# Reading a nanobody interface on a plasmid stabilisation protein

The target was a plasmid stabilisation system protein from Pseudomonadota. Its site was a mostly helical surface, bordered by a strand, where charged side chains lay among hydrophobic ones.

Target sequence: MIVHLLPEAIVDLENVGDYIALDNPRRAVTFIQELRDKCLSLADMPYAFPIVPRYERFGIRHRIYGNYQIFYRVVESDERIDIVHILHSARNYAAILFP

The binder was a 126-residue nanobody, numbered here sequentially rather than by an antibody scheme.

Starting sequence: AVQLQASGGGFVQPGGSLRLSCAASGFTFDLYAMGWFRQAPGKEREFVSAIRAGGGITYYADSVKGRFTISRDNSKNTVYLQMNSLRAEDTATYYCARAPWFIGNSDDIDEGFDVWGQGTQVTVSS

Co-folded model of the target and the binder:
């Protein structure tokens, strides 16, 4: 499967890096690499992580890494995974993902 | 293999313009920040410009602000440097590089760049 980070997820990833860099610029770089790797590794395990509870009808899955969640969906017809957003776990992701 | 191929250098008169290109292959270009550096003979490599993966945030050294413009075309896996109002002090070998992420306020600004191109020569002279 091919992993595609949507434009919104790319901006999210950059925002995560900016937030961490306020306190630790070197850790921002390494954490961004780790998050990116967790996104790409979904190609080998597209169904390993659960669908977001209470919003199952949207088919969005989430993978937790550190204080962040990677929200993605599997597009089986295209053998593709779309990374939709990458958000801090404390955020109200429902308003962003399911408006 | 990850590769960066810089091109578009040449000989130009003061006040002239050049556009550098850097073609990338072997990696997911959209995920990386891209940058331009330069090195004149006998001098240390210096930062010129960078652009984030999202393409909306750009950075410039003070010496090139207002004269140089960085851009990227993710459909062509290419980053560009438009150099206008060229001066003799812009003479250098220009290198493109990629970084997983770029913050612009590091003491060692090139620390975040992990892959480097071979460079293209820019010569500004009468």
């Amino acid at each position: 499967m091919i992993v595609h980070l949507l434009p919104e997820a790319i901006v999210d990833l950059e925002n995560v890096g900016d937030y961490i860099a306020l306190d630790n610029p070197r850790r921002a770089v390494t954490f961004i690499q780790e998050l990116r790797d967790k996104c790409l590794s979904l190609a080998d395990m597209p169904y390993a992580f659960p669908i977001v509870p209470r919003y199952e009808r949207f088919g969005i899955r989430h993978r937790i890494y550190g204080n962040y969640q990677i929200f993605y969906r599997v597009v089986e017809s295209d053998e593709r995974i779309d990374i939709v957003h990458i958000l801090h776990s404390a955020r109200n992701y429902a308003a962003i993902l399911f408006p | 293999a990850v590769q960066l191929q810089a091109s578009g250098g040449g000989f130009v008169q003061p006040g002239g313009s050049l556009r550098l290109s850097c073609a990338a292959s072997g990696f997911t270009f959209d995920l990386y920040a891209m940058g331009w550096f330069r090195q004149a003979p006998g001098k240390e490599r210096e930062f010129v410009s960078a652009i984030r993966a999202g393409g909306g945030i750009t950075y410039y050294a003070d010496s090139v602000k207002g004269r140089f413009t960085i851009s990227r075309d993710n459909s062509k896996n290419t980053v560009y440097l438009q150099m206008n109002s060229l001066r003799a002090e812009d003479t250098a070998t220009y290198y493109c590089a990629r970084a997983p992420w770029f913050i612009g306020n590091s003491d060692d600004i090139d620390e975040g760049f992990d892959v480097w191109g071979q460079g293209t020569q820019v010569t500004v002279s009468s």

Nothing was measured: all structures and outcomes here were computed. Each variant was made from the current lead and compared with it, beginning with the starting design.

## The central helices and their flanks

The R52Y, W101L variant was predicted to engage the target far less strongly than the current lead did. Arg52 in CDR2 had packed against target Glu14 and formed a salt bridge with Asp18, while Trp101 in CDR3 lay against target Glu14, Gly17, Asp18, Ala21, Ala28, Val29 and Ile32. No reliable pose emerged, and either the lost charge or the smaller side chain at 101 could have been responsible.

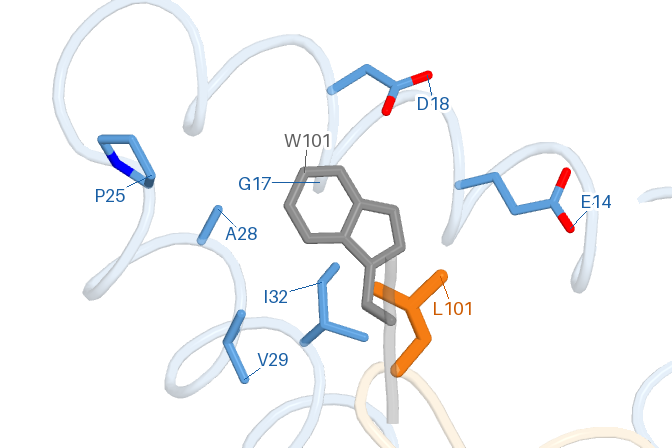
W101L is shown near target Gly17, Val29 and Ile32, with the old side chain gray, the new one orange and target residues blue. Dashes in these pictures mark polar contacts in a single prediction; the description keeps to bonds found in a majority of the models.

In the R52E, E111L variant, modelled recognition of the target was far poorer than in the current lead. The binder's Glu111, in CDR3, had paired with target Arg26. Leucine could not keep that salt bridge, and glutamate at 52 would probably repel the target's Glu14 and Asp18, though the new pose was uncertain.

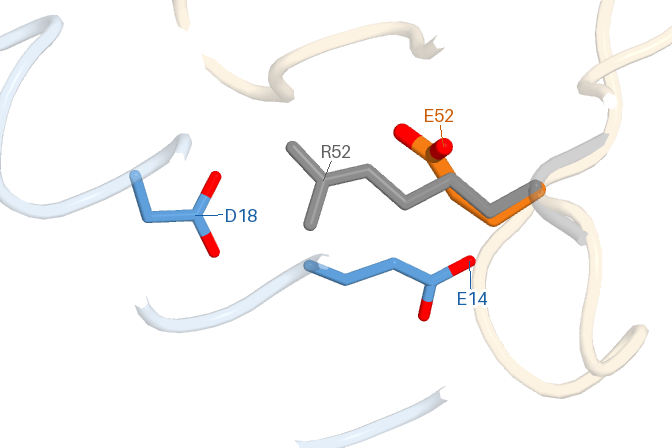
R52E is laid onto the earlier pose beside target Glu14 and Asp18.

A53N with W101K: predicted binding deteriorated sharply versus the current lead. The backbone of binder Ala53 had hydrogen-bonded to target Glu14, which asparagine could in principle also do. A flexible, charged lysine seemed a poor substitute for tryptophan's broad ring, but there was no dependable pose and neither mutation was tested alone.

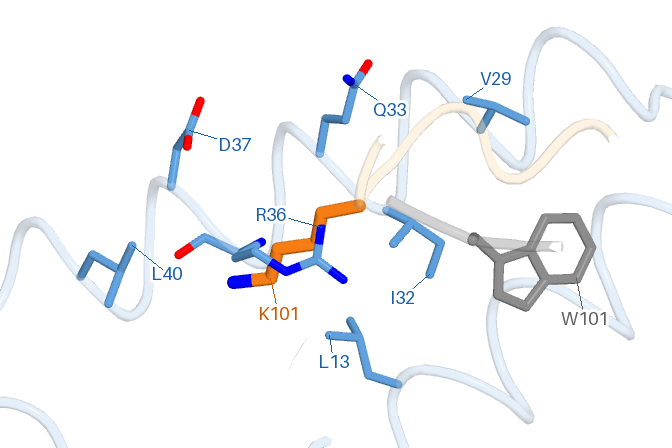
W101K is laid onto the earlier pose near target Val29, Ile32, Gln33 and Arg36.

The computed binding outcome for R52H with I103F was a loss against the current lead. The binder's Ile103, in CDR3, had rested on target Pro25. Histidine is shorter than arginine and mostly neutral, so it probably paired less well with target Asp18. The phenylalanine's effect remained unclear in an unsettled complex.

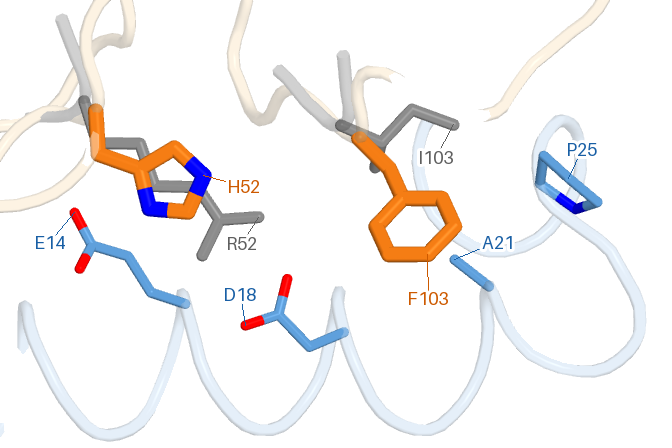
I103F and R52H are shown with target Glu14, Asp18, Ala21 and Pro25.

Once L31G and R52G were made, the binder was expected to grip the target far more loosely than the current lead. Leu31 in CDR1 had packed against target Leu5 and Arg36, with a backbone hydrogen bond to the latter. The glycines removed two contacting side chains and may also have loosened both loops. No convincing placement was found.

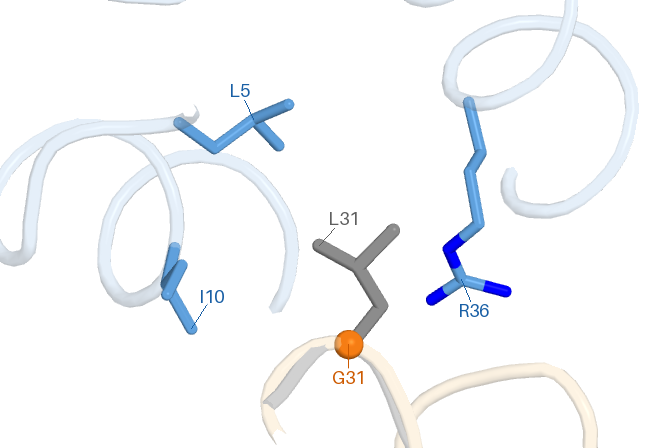
L31G is laid onto the earlier pose beside target Leu5, Ile10 and Arg36.

The Y32E, P100E variant engaged the target less strongly than the current lead in the prediction. Binder Tyr32 had only grazed target Arg36, while Pro100 packed against target Gln33 and made a backbone hydrogen bond to Arg36. Acids near an arginine might look attractive, but no trustworthy pose supported a pairing. Partly burying two charges may have cost too much.

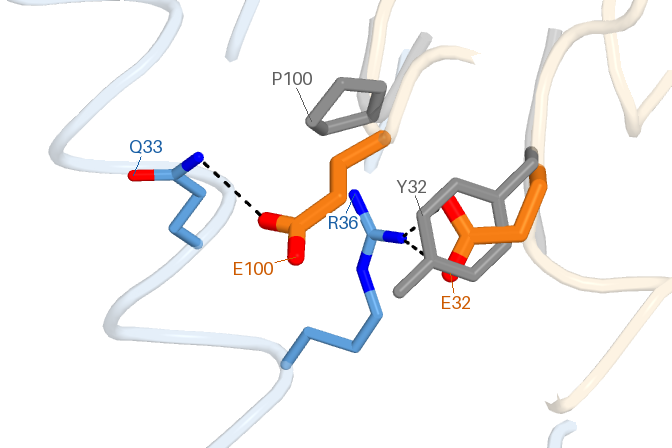
P100E and Y32E are shown with target Gln33 and Arg36.

In the R52Y, P100Q variant, predicted recognition was much poorer than in the current lead. Tyrosine could not reproduce the salt bridge to target Asp18, and glutamine replaced the compact proline beside target Gln33 with a longer polar chain. The pose was uncertain, and the two effects could not be separated.

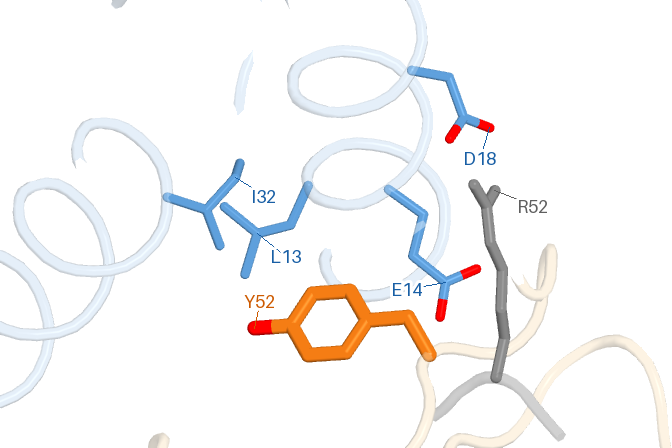
R52Y is shown with target Leu13, Glu14, Asp18 and Ile32.

## The acidic patch and the loops around it

G54Y: modelled binding deteriorated versus the current lead. The binder's Gly54 had hydrogen-bonded through its backbone to target Glu14. Glycine permits tight turns, so a bulky tyrosine may have distorted or crowded this part of CDR2, though no reliable pose showed how.

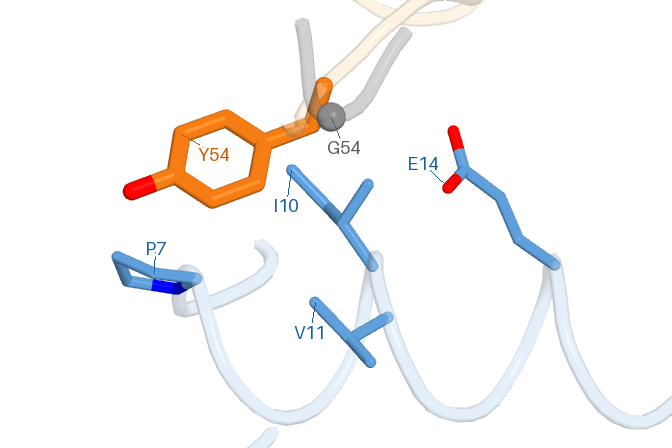
G54Y is shown with target Pro7, Ile10, Val11 and Glu14.

For D30W with R52H, the predicted binding outcome was a large loss against the current lead. Binder Asp30 had only brushed target Ile10, and the variant gave no clear pose in which tryptophan improved on that. Histidine again removed a dependable positive charge beside target Asp18. The drop exceeded that of the earlier R52H pair, suggesting that the accompanying mutation also mattered.

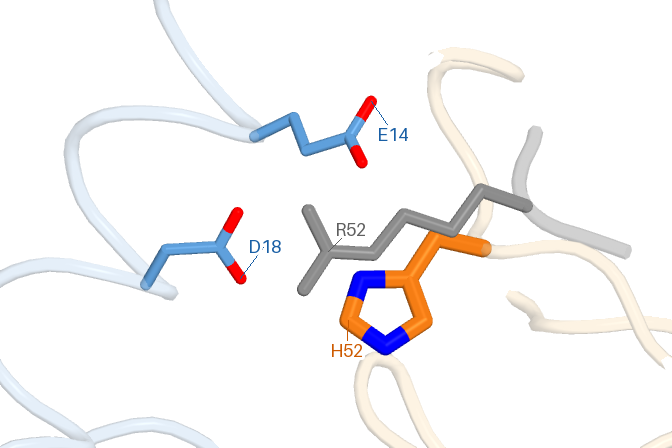
R52H is shown beside target Glu14 and Asp18.

With W101P alone, the binder was expected to hold the target far more loosely than the current lead, and it could not be placed with confidence. Proline cannot cover the surface from target Gly17 across to Ile32 as tryptophan had, and it also constrains the backbone. Lost packing and a reshaped CDR3 were both plausible causes.

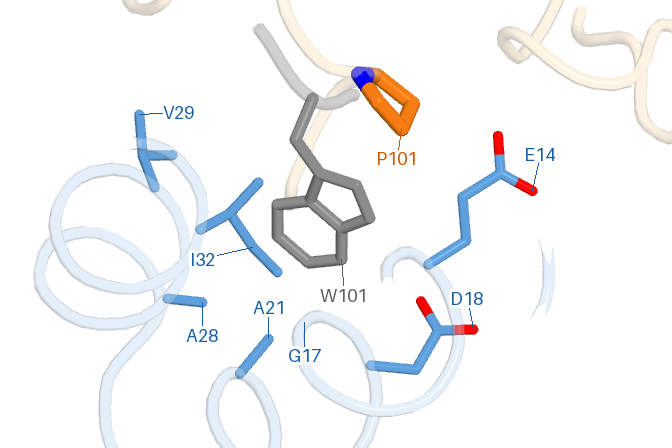
W101P is laid onto the earlier pose among target Gly17, Ala21, Ala28 and Ile32.

The R52N, I103W variant was predicted to engage the target much less strongly than the current lead. Short, neutral asparagine could not replace the salt bridge to target Asp18, and tryptophan may have been too bulky beside target Pro25. With the pose unresolved, neither idea could be checked.

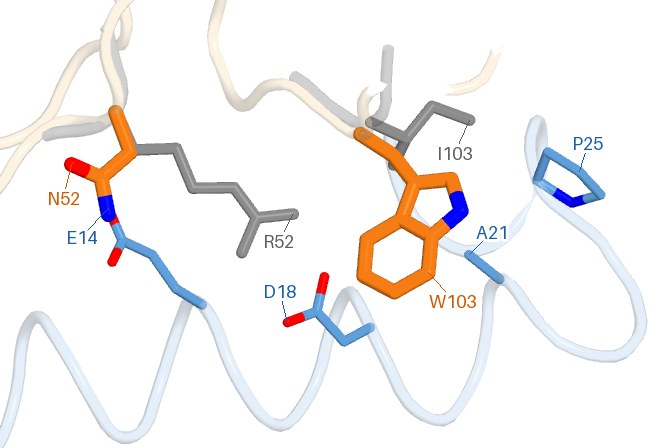
I103W and R52N are laid onto the earlier pose near target Glu14, Asp18, Ala21 and Pro25.

In the R52A variant, computed recognition was far poorer than in the current lead, with no dependable pose. This mutation isolated the arginine: trimming away the side chain that met target Glu14 and Asp18 was enough for a large loss. Its absence probably contributed to the earlier losses involving position 52.

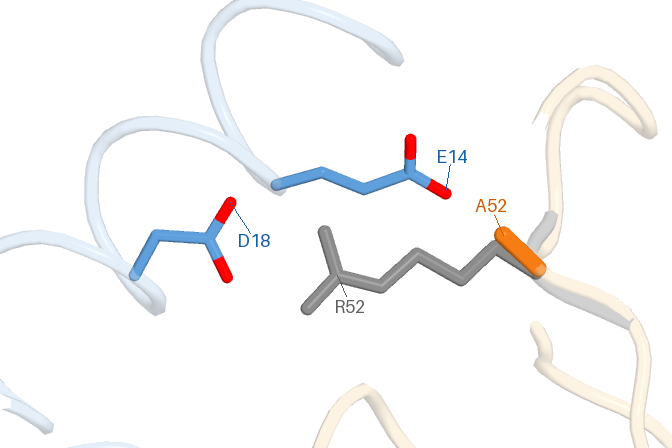
R52A is laid onto the earlier pose beside target Glu14 and Asp18.

D30W with E111W: predicted binding declined versus the current lead. One tryptophan replaced a light contact with target Ile10, and the other removed the salt bridge to target Arg26. The added hydrophobic surface apparently did not compensate, and the binder's placement was uncertain.

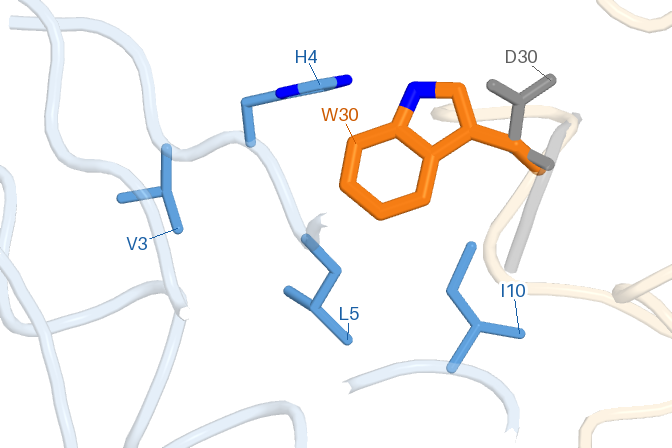
D30W is shown with target Val3, His4, Leu5 and Ile10.

## The CDR2 turn and the surface around target Val29

Once G55S and P100V were made, the binder was predicted to grip the target far more tightly than the current lead, and this variant took its place. Gly55 had made no steady contact, whereas Ser55 hydrogen-bonded to target Glu14 through both backbone and side chain. Val100 packed against target Val29, replacing proline's contacts with Gln33 and Arg36. A hydroxyl facing an acid and a valine facing a valine were both sensible matches, but neither could be credited alone.

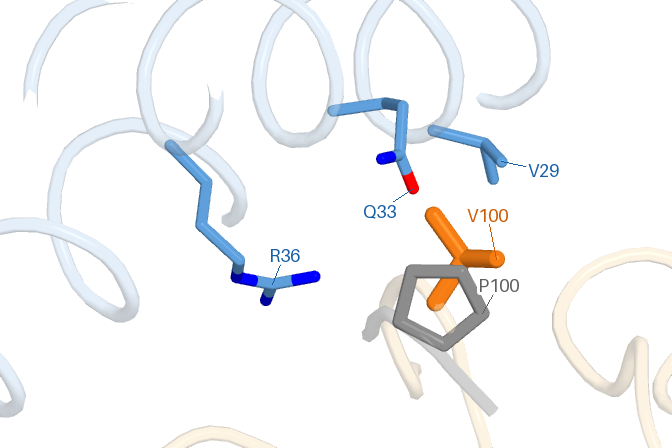
P100V is shown with target Val29, Gln33 and Arg36.

The T28D, G112I variant engaged the target more strongly than the current lead in the model, and both mutations were carried forward. Binder position 28 made no steady contact before or after, and Ile112 only grazed target Val29, as glycine had. The contacts did not explain the gain.

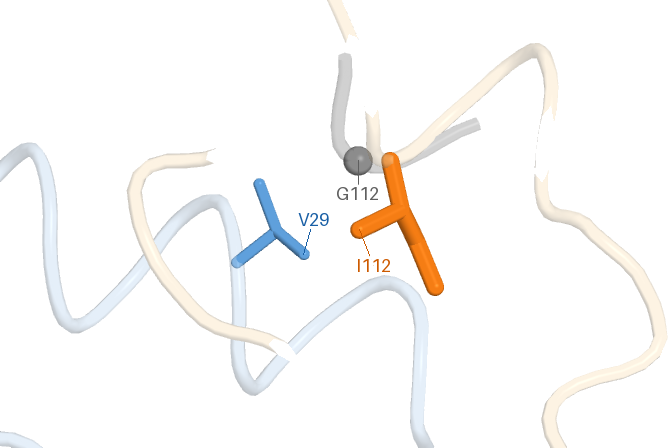
G112I is shown beside target Val29.

## Along CDR3 and across to CDR1

In the W101S, E111Y variant, predicted recognition was far poorer than in the current lead. Trp101 had combined broad packing with a hydrogen bond to target Asp18. The pose shifted, leaving Ser101 just brushing target Ile32 and Arg36, while Tyr111 lay against target Arg26 without a salt bridge. Given W101P, losing the tryptophan seemed the likelier cause, though this pair did not isolate it.

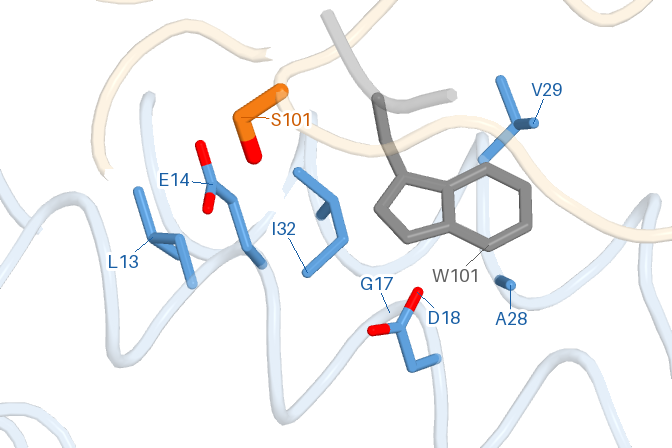
W101S is shown with target Glu14, Gly17, Asp18, Val29 and Ile32.

The modelled binding outcome for I103N was a gain over the current lead, and the mutation was kept. By this stage binder Ile103 only skimmed target Asp18, and asparagine lightly touched both Asp18 and Ala21. A polar amide may have suited this lightly contacted position near an acid, but the small change in contacts offered little explanation.

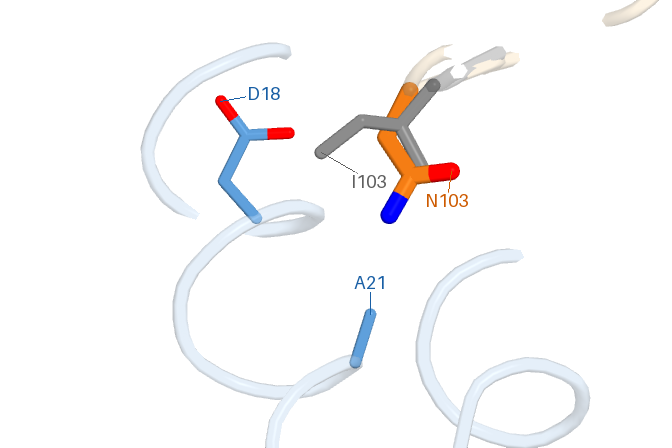
I103N is shown beside target Asp18 and Ala21.

With E111S, predicted binding held about steady versus the current lead, which kept its glutamate. Ser111 lost the salt bridge and only brushed target Arg26 and Val29. Meanwhile the binder's Asp108 formed its own salt bridge with Arg26, which probably made up the difference.

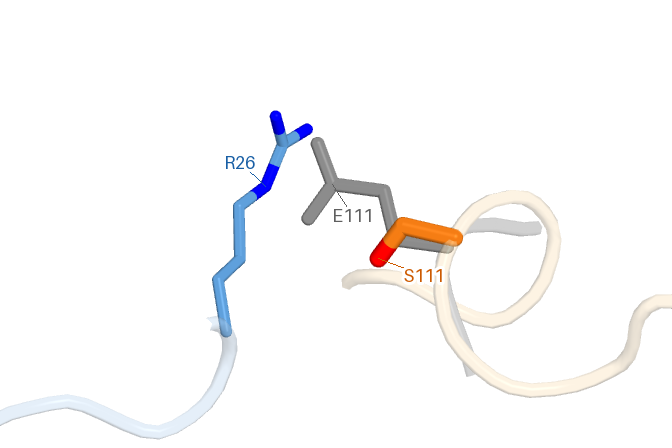
E111S is shown beside target Arg26.

For L31Q with N103A, the computed binding outcome was a loss against the current lead. Leu31 had packed against target Leu5, Ile10 and Arg36, whereas glutamine kept only the Leu5 packing and hydrogen-bonded to Arg36. Ala103 still grazed target Asp18 but no longer Ala21. Elsewhere, binder Val100 traded packing against target Val29 for Arg36, and binder Trp101 lost its packing against target Ile32. The new hydrogen bond may not have repaid the lost hydrophobic contact, though either mutation could have contributed.

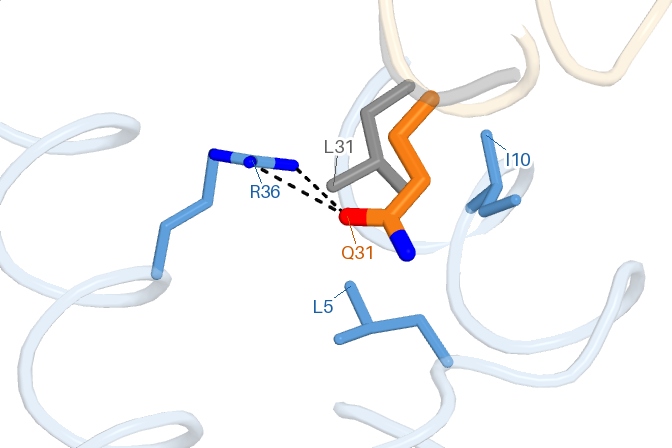
L31Q is shown with target Leu5, Ile10 and Arg36.

## The whole interface

The best design overall carried T28D, G55S, P100V, I103N and G112I. Its predicted binding was far better than that of the start, and its interface was modelled with confidence.

Final sequence: AVQLQASGGGFVQPGGSLRLSCAASGFDFDLYAMGWFRQAPGKEREFVSAIRAGSGITYYADSVKGRFTISRDNSKNTVYLQMNSLRAEDTATYYCARAVWFNGNSDDIDEIFDVWGQGTQVTVSS

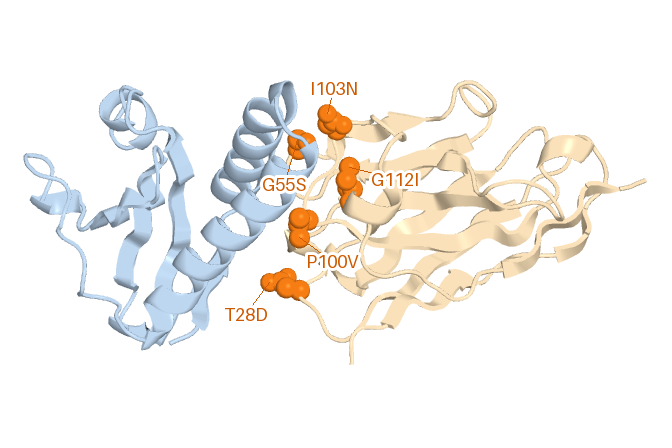
The final complex is shown with the target pale blue, the binder pale orange and the side chains that differ from the start as orange spheres.

The predictions favored a binder built around Arg52 and Trp101. Arginine supplied a long, positive side chain for the target's Glu14 and Asp18. Tryptophan spread a broad ring over target Gly17, Ala21, Ala28 and Ile32 while hydrogen-bonding to Asp18 and the backbone of Glu14. Beside them, the small CDR2 residues Ala53, Gly54 and Ser55 gathered hydrogen bonds around target Glu14.

Around that core, the favored design used aliphatic side chains: Leu31 against target Leu5, Ile10 and Arg36, Val100 against target Val29 and Gln33, and Ile112, now also packed against Val29. These were only tested in paired mutations, so their separate worth stayed uncertain. Binder Tyr32 packed against and hydrogen-bonded to target Arg36. Asparagine was preferred to isoleucine at 103, and target Arg26 could take its acidic partner from either Glu111 or Asp108.

The changes to avoid, by these predictions, were replacing Arg52 or Trp101 and adding bulk at Gly54. On the weaker evidence of paired mutations, so were long polar side chains at 100 and giving up the leucine at 31.